Scientist: The target is an anti-anti-sigma factor from Actinoplanes: MASPSSPRTDSGGPARPASAAVRLRPLEITVLRHPLGVRLRGEVDLATVPRLEPVLELLLDAPGDVVVDLGGVTFLDVGGGRALARTALLLRPTGRQVHLRAASPFVCRVLFLLGWADLFVLPEPA

The starting design is a 90-residue minibinder: GIRVRVRALRPGEFILIIFYDPGSGEPEIVIFILNYDPNEPITDEDIEEIVEELIDGLRRNLPDIDEESIEEARRILRRRLRRLQEALRQ

The predicted pose of the binder on its target:
Amino acid sequence: MASPSSPRTDSGGPARPASAAVRLRPLEITVLRHPLGVRLRGEVDLATVPRLEPVLELLLDAPGDVVVDLGGVTFLDVGGGRALARTALLLRPTGRQVHLRAASPFVCRVLFLLGWADLFVLPEPA
Amino acid sequence: GIRVRVRALRPGEFILIIFYDPGSGEPEIVIFILNYDPNEPITDEDIEEIVEELIDGLRRNLPDIDEESIEEARRILRRRLRRLQEALRQ
Repeated sequence: MASPSSPRTDSGGPARPASAAVRLRPLEITVLRHPLGVRLRGEVDLATVPRLEPVLELLLDAPGDVVVDLGGVTFLDVGGGRALARTALLLRPTGRQVHLRAASPFVCRVLFLLGWADLFVLPEPA
Repeated sequence: GIRVRVRALRPGEFILIIFYDPGSGEPEIVIFILNYDPNEPITDEDIEEIVEELIDGLRRNLPDIDEESIEEARRILRRRLRRLQEALRQ
């Protein structure tokens, strides 16, 4: 039996309903514990940041430093960087830090170029 | 177990907050963001499609999730999305 059952994409058939009436946005957020934080998967940009920000704000109400795991982040723009930077700035007066986990060299470079890298505890070099 | 909270934030947008507790008393929490067009009906087929996408997302974000919990999540998510479908008909 042929192993590939390539999914048949409906490239023009009129029988498909209008494209999905309910769509999953390309950002998934997992709340982390021990230590407190979030793991982000997907895109952190203008379209997704407004929903990430309320989650980040909940972290402000808890004690301790905050982890943001960026290992699943496939795209980050200036809006995404700003949201993370804002969280770090809001924690700073209480002596709390944001620790970035698993940020790619690209994400780290974006934060550096935007002038925000020093707001975070960045992942250790290998 | 699985618990699901749905919060409608504005027309055309809601979040699903999924709590997964494998028995520790300290649930894992995964949040999904969903958009819909309030000018289009949500069909039963749309519901089944998004439920499977959500299940895929749960497996992606909770790699140790057990299959009983997956089936529980599927049931709960389908029920919640059907409630949204009915609410939009009014």

How does it sit?

Colleague: Every structure and binding outcome here is a computer prediction, not a measurement. The binder's third strand runs along the target, with binder I29, I31, I33, N35 and neighbouring D37 making backbone hydrogen bonds to target V31, I29, R25, R23 and A21. Binder F32, L34 and I50 cover a hydrophobic patch around target V22 and L24. Salt bridges join binder E13 to target R51, and binder R60 to target E28.

Scientist: Binder Q85, in the second helix, has no lasting target contact. Does Q85R retain, exceed or fall short of the start's binding?

Colleague: It is predicted to exceed it, and becomes the running best. The arginine makes no lasting contact either. Binder E40 gains target A21 while binder F32 loses target L24, which doesn't clearly explain the gain.

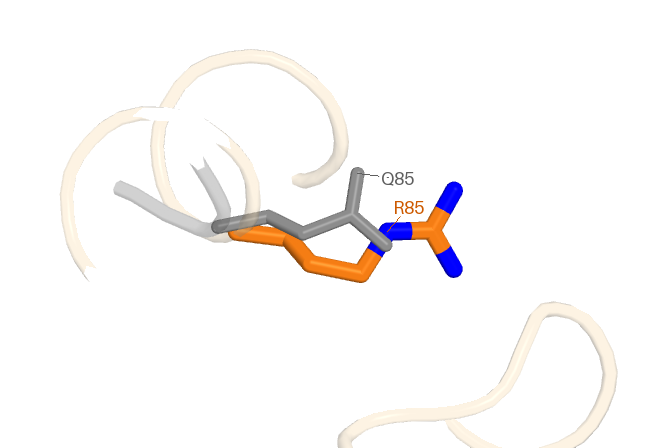
Q85R, with the old side chain gray and the new one orange; target residues, blue in close-ups, are too distant to appear. These views use one predicted model apiece and draw its polar contacts as dashes; a bond that most other predictions lack is treated as absent in the text.

Scientist: Binder F32 rests against target E28, and loop residue T43 grazes target R16. Any binding penalty from F32M with T43E?

Colleague: Yes, a large predicted penalty. Methionine touches target L24 and E28, the glutamate finds no steady partner, and binder L54 loses target L24. The aromatic ring may support this patch better than a flexible chain, though either substitution could be responsible.

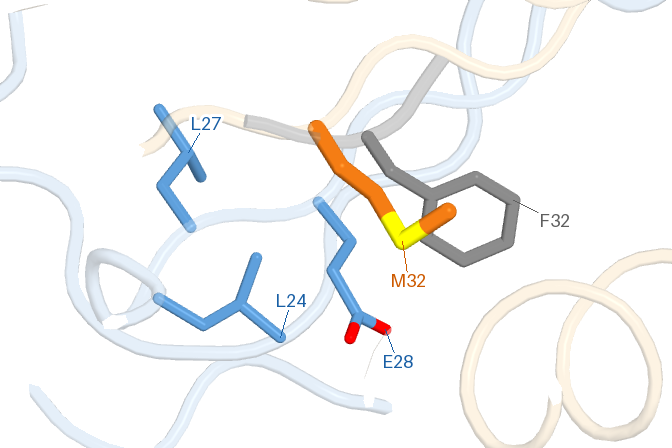
F32M beside target L24, L27 and E28.

Scientist: Binder Y36 lies against target V22, and L54, in the first helix, against target L24. Is Y36F with L54K likely to harm binding?

Colleague: Yes, likely very harmful, and no reliable binding arrangement emerges. Y36F removes only a hydroxyl, so I suspect the charge that lysine brings to a hydrophobic contact.

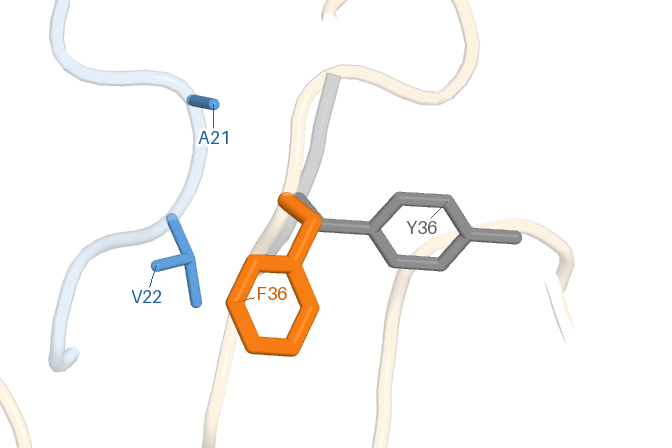
Y36F, overlaid on the earlier design's pose, with target A21 and V22.

Scientist: Binder F32 touches target E28, while I42 and D46 skim target A21 and V22. How does a mutant with F32Y, I42D and D46E compare with the running best?

Colleague: Its predicted binding falls far short, and its placement is uncertain. Added polarity near the hydrophobic patch could be costly, but the three effects can't be separated.

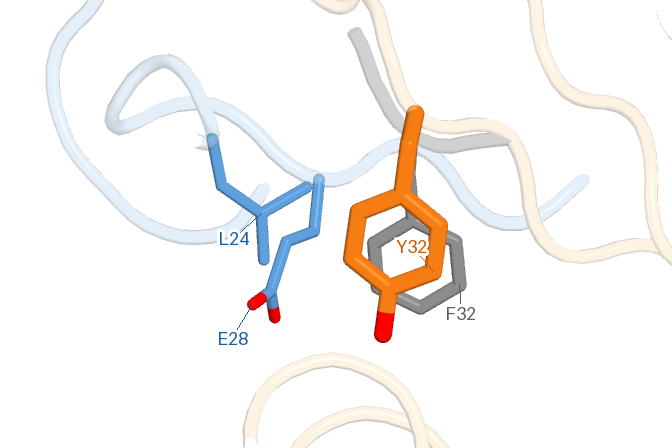
F32Y, overlaid on the earlier design's pose, with target L24 and E28.

Scientist: Binder E13 pairs with target R51, I33 lies against target R25 and R51, and N35 hydrogen-bonds to target R25. Any penalty from E13L, I33L and N35D?

Colleague: Yes, a predicted penalty. Binder L13 still touches target R51 but cannot form the salt bridge. Binder L33 adds target L27, and D35 pairs with target R25 and R51. Those gains may not repay the lost glutamate or the altered shape at binder position 33.

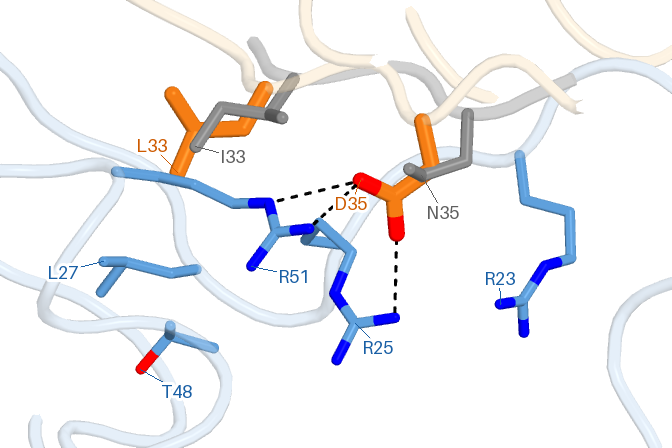
I33L and N35D among target R23, R25, L27, T48 and R51.

Scientist: Binder R10 sits near the like charge of target R51, and R60 pairs with target E28 while touching target R41. Are R10S and R60P likely to hurt?

Colleague: Yes, severely in the prediction, which finds no dependable fit. Serine should ease repulsion, so proline is the likelier culprit: it removes the bridging charge and can disrupt the first helix.

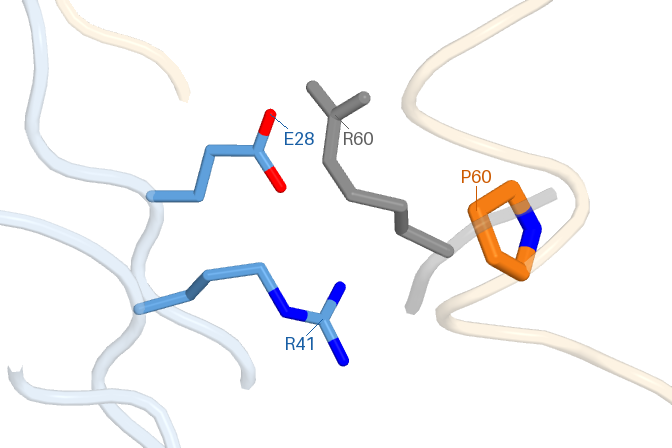
R60P with target E28 and R41.

Scientist: Binder I31 pairs its backbone with target I29, and L54 contacts target L24. Does I31R with L54F match, beat or trail the running best?

Colleague: It is predicted to trail by a wide margin, with no settled docking. Arginine may be unwelcome near target R51, or phenylalanine may crowd the patch at target L24.

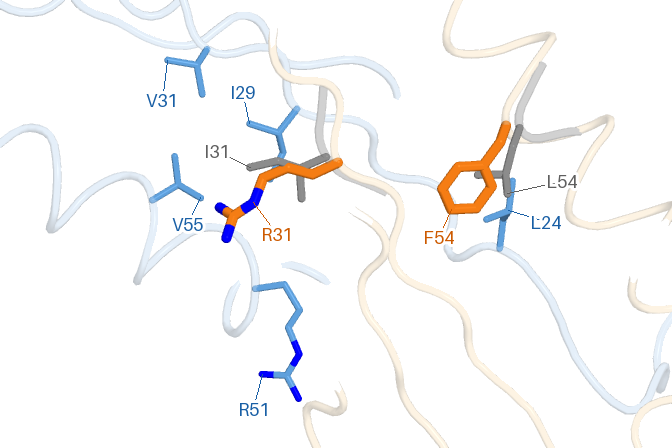
I31R and L54F, overlaid on the earlier design's pose, with target L24, I29, V31, R51 and V55.

Scientist: Binder I15, on the second strand, just brushes target R51. Any cost to I15V?

Colleague: None predicted, and no bonus either, so the running best keeps isoleucine. Valine loses that faint contact, while binder D46 gains target V22. The missing methyl group seems to matter little.

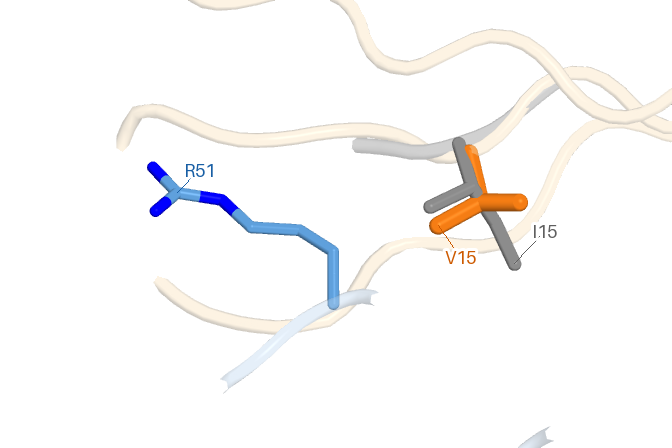
I15V near target R51.

Scientist: Binder D37 bonds to the backbone of target A21, and N61 hydrogen-bonds to target E28, T30 and R41. Is D37G with N61D likely to be harmful?

Colleague: Yes, likely very harmful; the complex can't be placed with confidence. Aspartate gives up asparagine's hydrogen-bond donor and could repel target E28, while glycine may loosen the binder's loop.

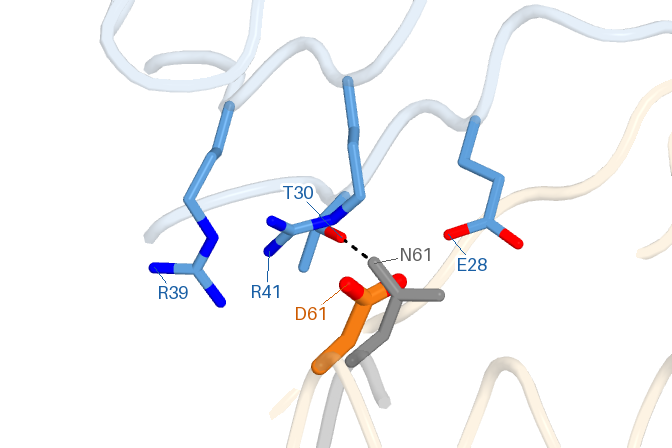
N61D with target E28, T30, R39 and R41.

Scientist: Binder N35 hydrogen-bonds to target R25, and I50, in the first helix, covers target V22 and R23. Where does N35D with I50T stand against the running best?

Colleague: It exceeds it in predicted binding, and both substitutions carry forward. Aspartate keeps the backbone bond to target R23 and forms a salt bridge with target R25. Threonine still touches target V22 and hydrogen-bonds to target R16. Either could help, and the earlier loss involving N35D now seems more likely due to E13L or I33L.

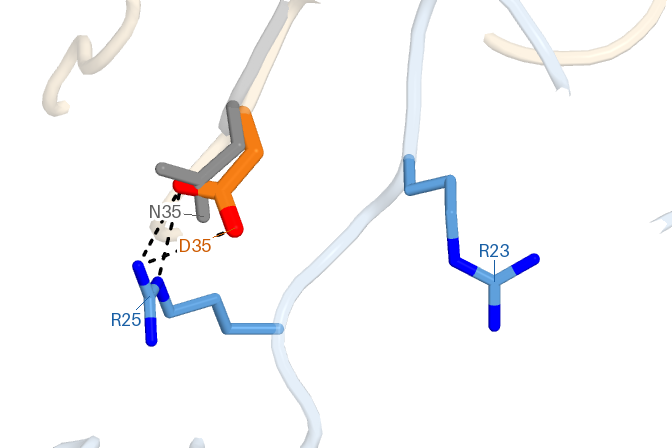
N35D beside target R23 and R25.

Scientist: Binder L9 touches target R51, E26 engages target R33 and H34, and R60 pairs with target E28. Any penalty from L9N, E26K and R60Q?

Colleague: Yes, a heavy predicted one, leaving no trustworthy arrangement. Lysine would face the like charge of target R33, and glutamine cannot form a salt bridge with target E28, so poorer charge matching is plausible.

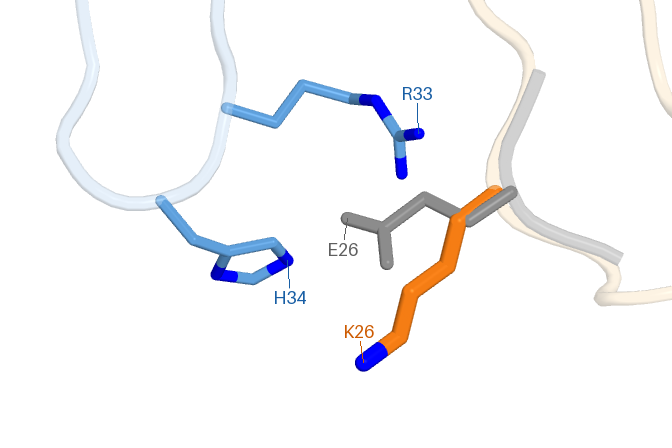
E26K with target R33 and H34.

Scientist: Binder L9 leans on target R51, and binder I29 meets target V31 through backbone and side chain. Would L9I with I29T harm binding?

Colleague: No, it is likely beneficial, and both join the running best. Threonine, branched like isoleucine and well suited to strands, preserves the contacts with target V31. Binder I9 only grazes target R51. Contacts elsewhere come and go without explaining the gain.

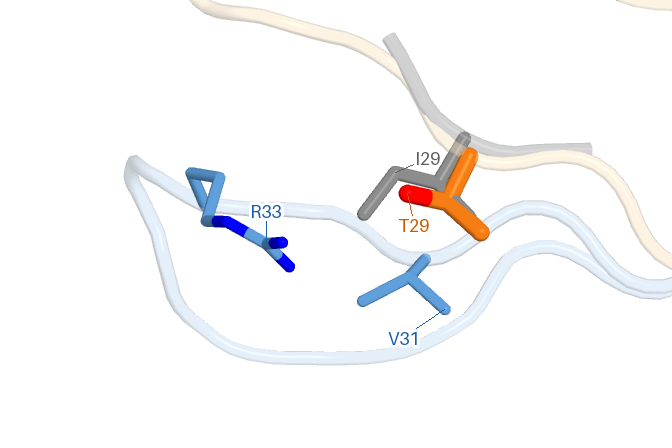
I29T beside target V31 and R33.

Scientist: Binder D46, in the first helix, lightly touches target S19, A20 and A21. Does D46L retain the binding of the running best?

Colleague: It is predicted to fall far short. Leucine settles against target A20 and A21, but binder Y36 and T50 both lose target V22. The substitution may shift how the helix meets this stretch, so added hydrophobic contact need not help.

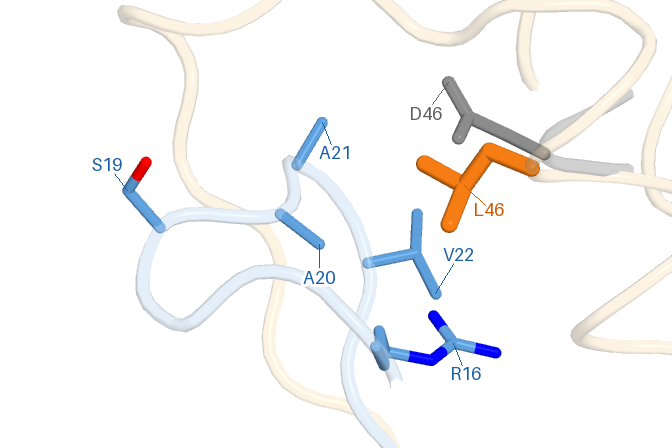
D46L with target R16, S19, A20, A21 and V22.

Scientist: Binder E26 hydrogen-bonds to target H34, while I17 and E40 have no persistent target partners. Any penalty from I17D, E26N and E40A?

Colleague: None; it's a predicted bonus, and all three are kept. Asparagine touches target H34 without the hydrogen bond, and the other two make no steady contact. Binder E28 now meets target T30 and forms a salt bridge with target R39. That may explain the gain, though no single substitution can claim it.

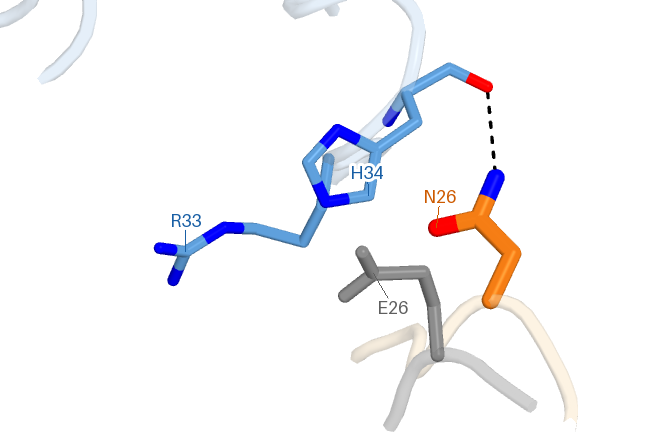
E26N beside target R33 and H34.

Scientist: Binder I33 lies against target R25 and R51, and N61 hydrogen-bonds to target E28 and R39. Is I33L with N61Y likely to be damaging?

Colleague: Yes, predicted binding drops sharply, with no convincing placement. Tyrosine may be too bulky for that polar site. I33L has now appeared in two weaker mutants, though never alone.

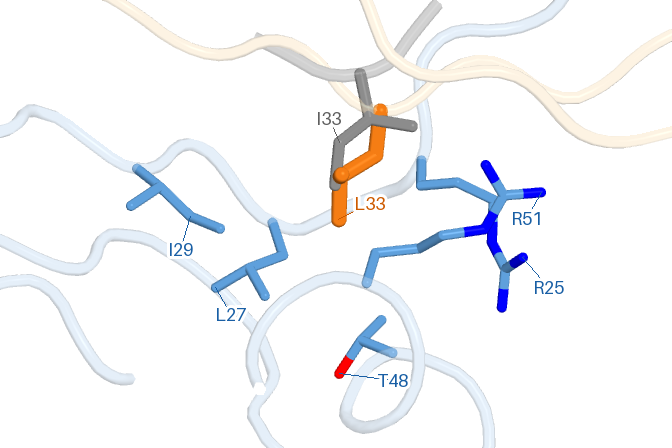
I33L among target R25, L27, I29, T48 and R51.

Scientist: Binder N26 touches target H34, F32 covers target L24 and E28, and D35 pairs with target R25. Do N26I, F32H and D35A together retain, exceed or fall short of the running best?

Colleague: They fall far short in modelled binding. Isoleucine adds target R33, but histidine loses target L24, and alanine keeps the backbone bond without the salt bridge. Binder E28 also loses target T30 and R39. Lost charge pairs and thinner packing probably contribute.

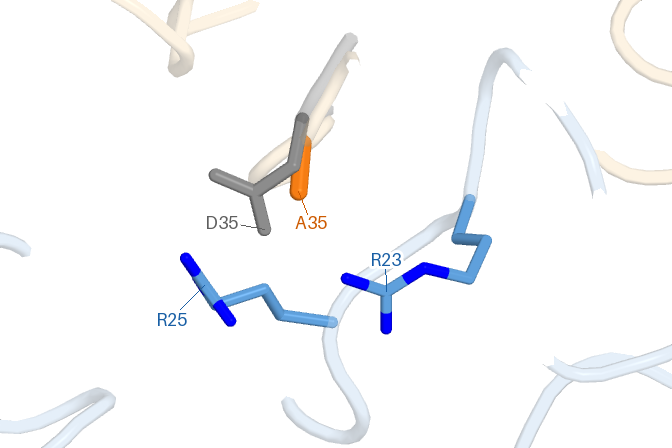
D35A beside target R23 and R25.

Scientist: Binder E13 and I33 both engage target R25 and R51, and D46 rests on target A21. Any penalty from E13D, I33Y and D46Y?

Colleague: Yes, a large computed penalty. Aspartate keeps the salt bridges, binder Y33 hydrogen-bonds to the backbone of target R51, and binder Y46 meets target A20 and A21. However, binder I15, T29 and I42 lose their packing against the target, suggesting that the bulky rings disturb the wider fit.

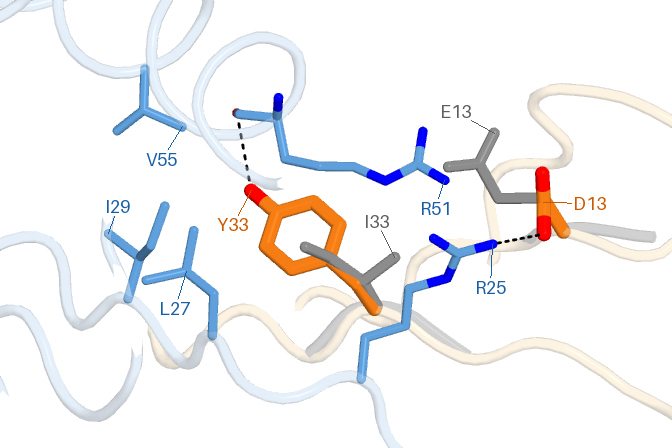
I33Y and E13D with target R25, L27, I29, R51 and V55.

Scientist: Binder D35 has a backbone bond to target R23 and a salt bridge to target R25. Is D35Y likely to be harmful?

Colleague: Yes, likely harmful. Tyrosine keeps the backbone bond and hydrogen-bonds to target R25, but that arginine loses its salt bridges to binder positions 35 and 13. As a lone substitution, this supports a preference for negative charge here.

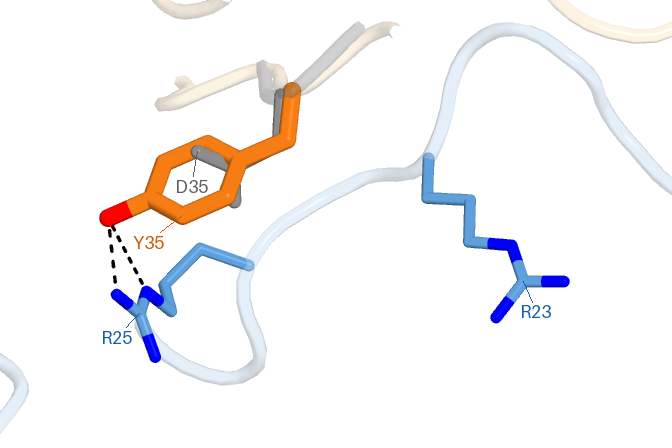
D35Y beside target R23 and R25.

Scientist: Which design is best overall?

Colleague: The one carrying L9I, I17D, E26N, I29T, N35D, E40A, I50T and Q85R. It is predicted to bind far better than the start, with a confidently modelled interface: GIRVRVRAIRPGEFILDIFYDPGSGNPETVIFILDYDPNAPITDEDIEETVEELIDGLRRNLPDIDEESIEEARRILRRRLRRLREALRQ

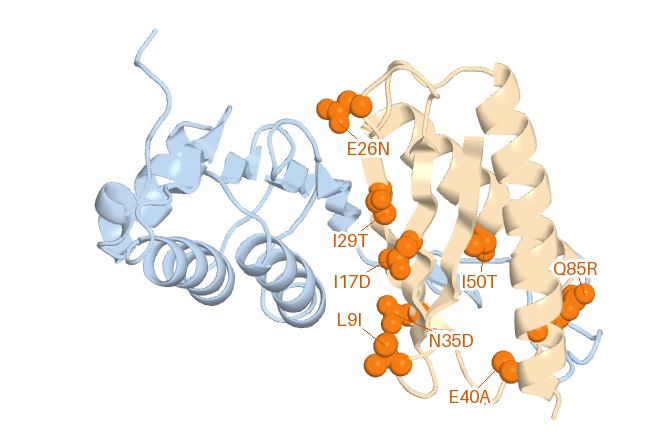
The final complex, with the target pale blue, the binder pale orange and side chains that differ from the start as orange spheres.

Scientist: What does this target want from a binder?

Colleague: The predictions favor a strand paired to the target backbone through binder positions 29, 31, 33 and 35, with threonine acceptable at 29 and isoleucine retained at 31 and 33. They favor hydrophobic binder F32, L34, I42 and L54 over target V22 and L24. Acidic side chains suit the target's arginines: binder E13 for R25 and R51, binder D35 for R25, and binder E28 for R39. Binder R60 and N61 offer target E28 a positive charge and a hydrogen-bond donor.

They disfavor leucine at binder position 46 and giving up the aspartate at 35. Less certainly, because the substitutions come in groups, they argue against replacing binder F32, adding charge at 31, 42 or 54, placing bulky rings at 33, 46 or 61, and putting proline at 60.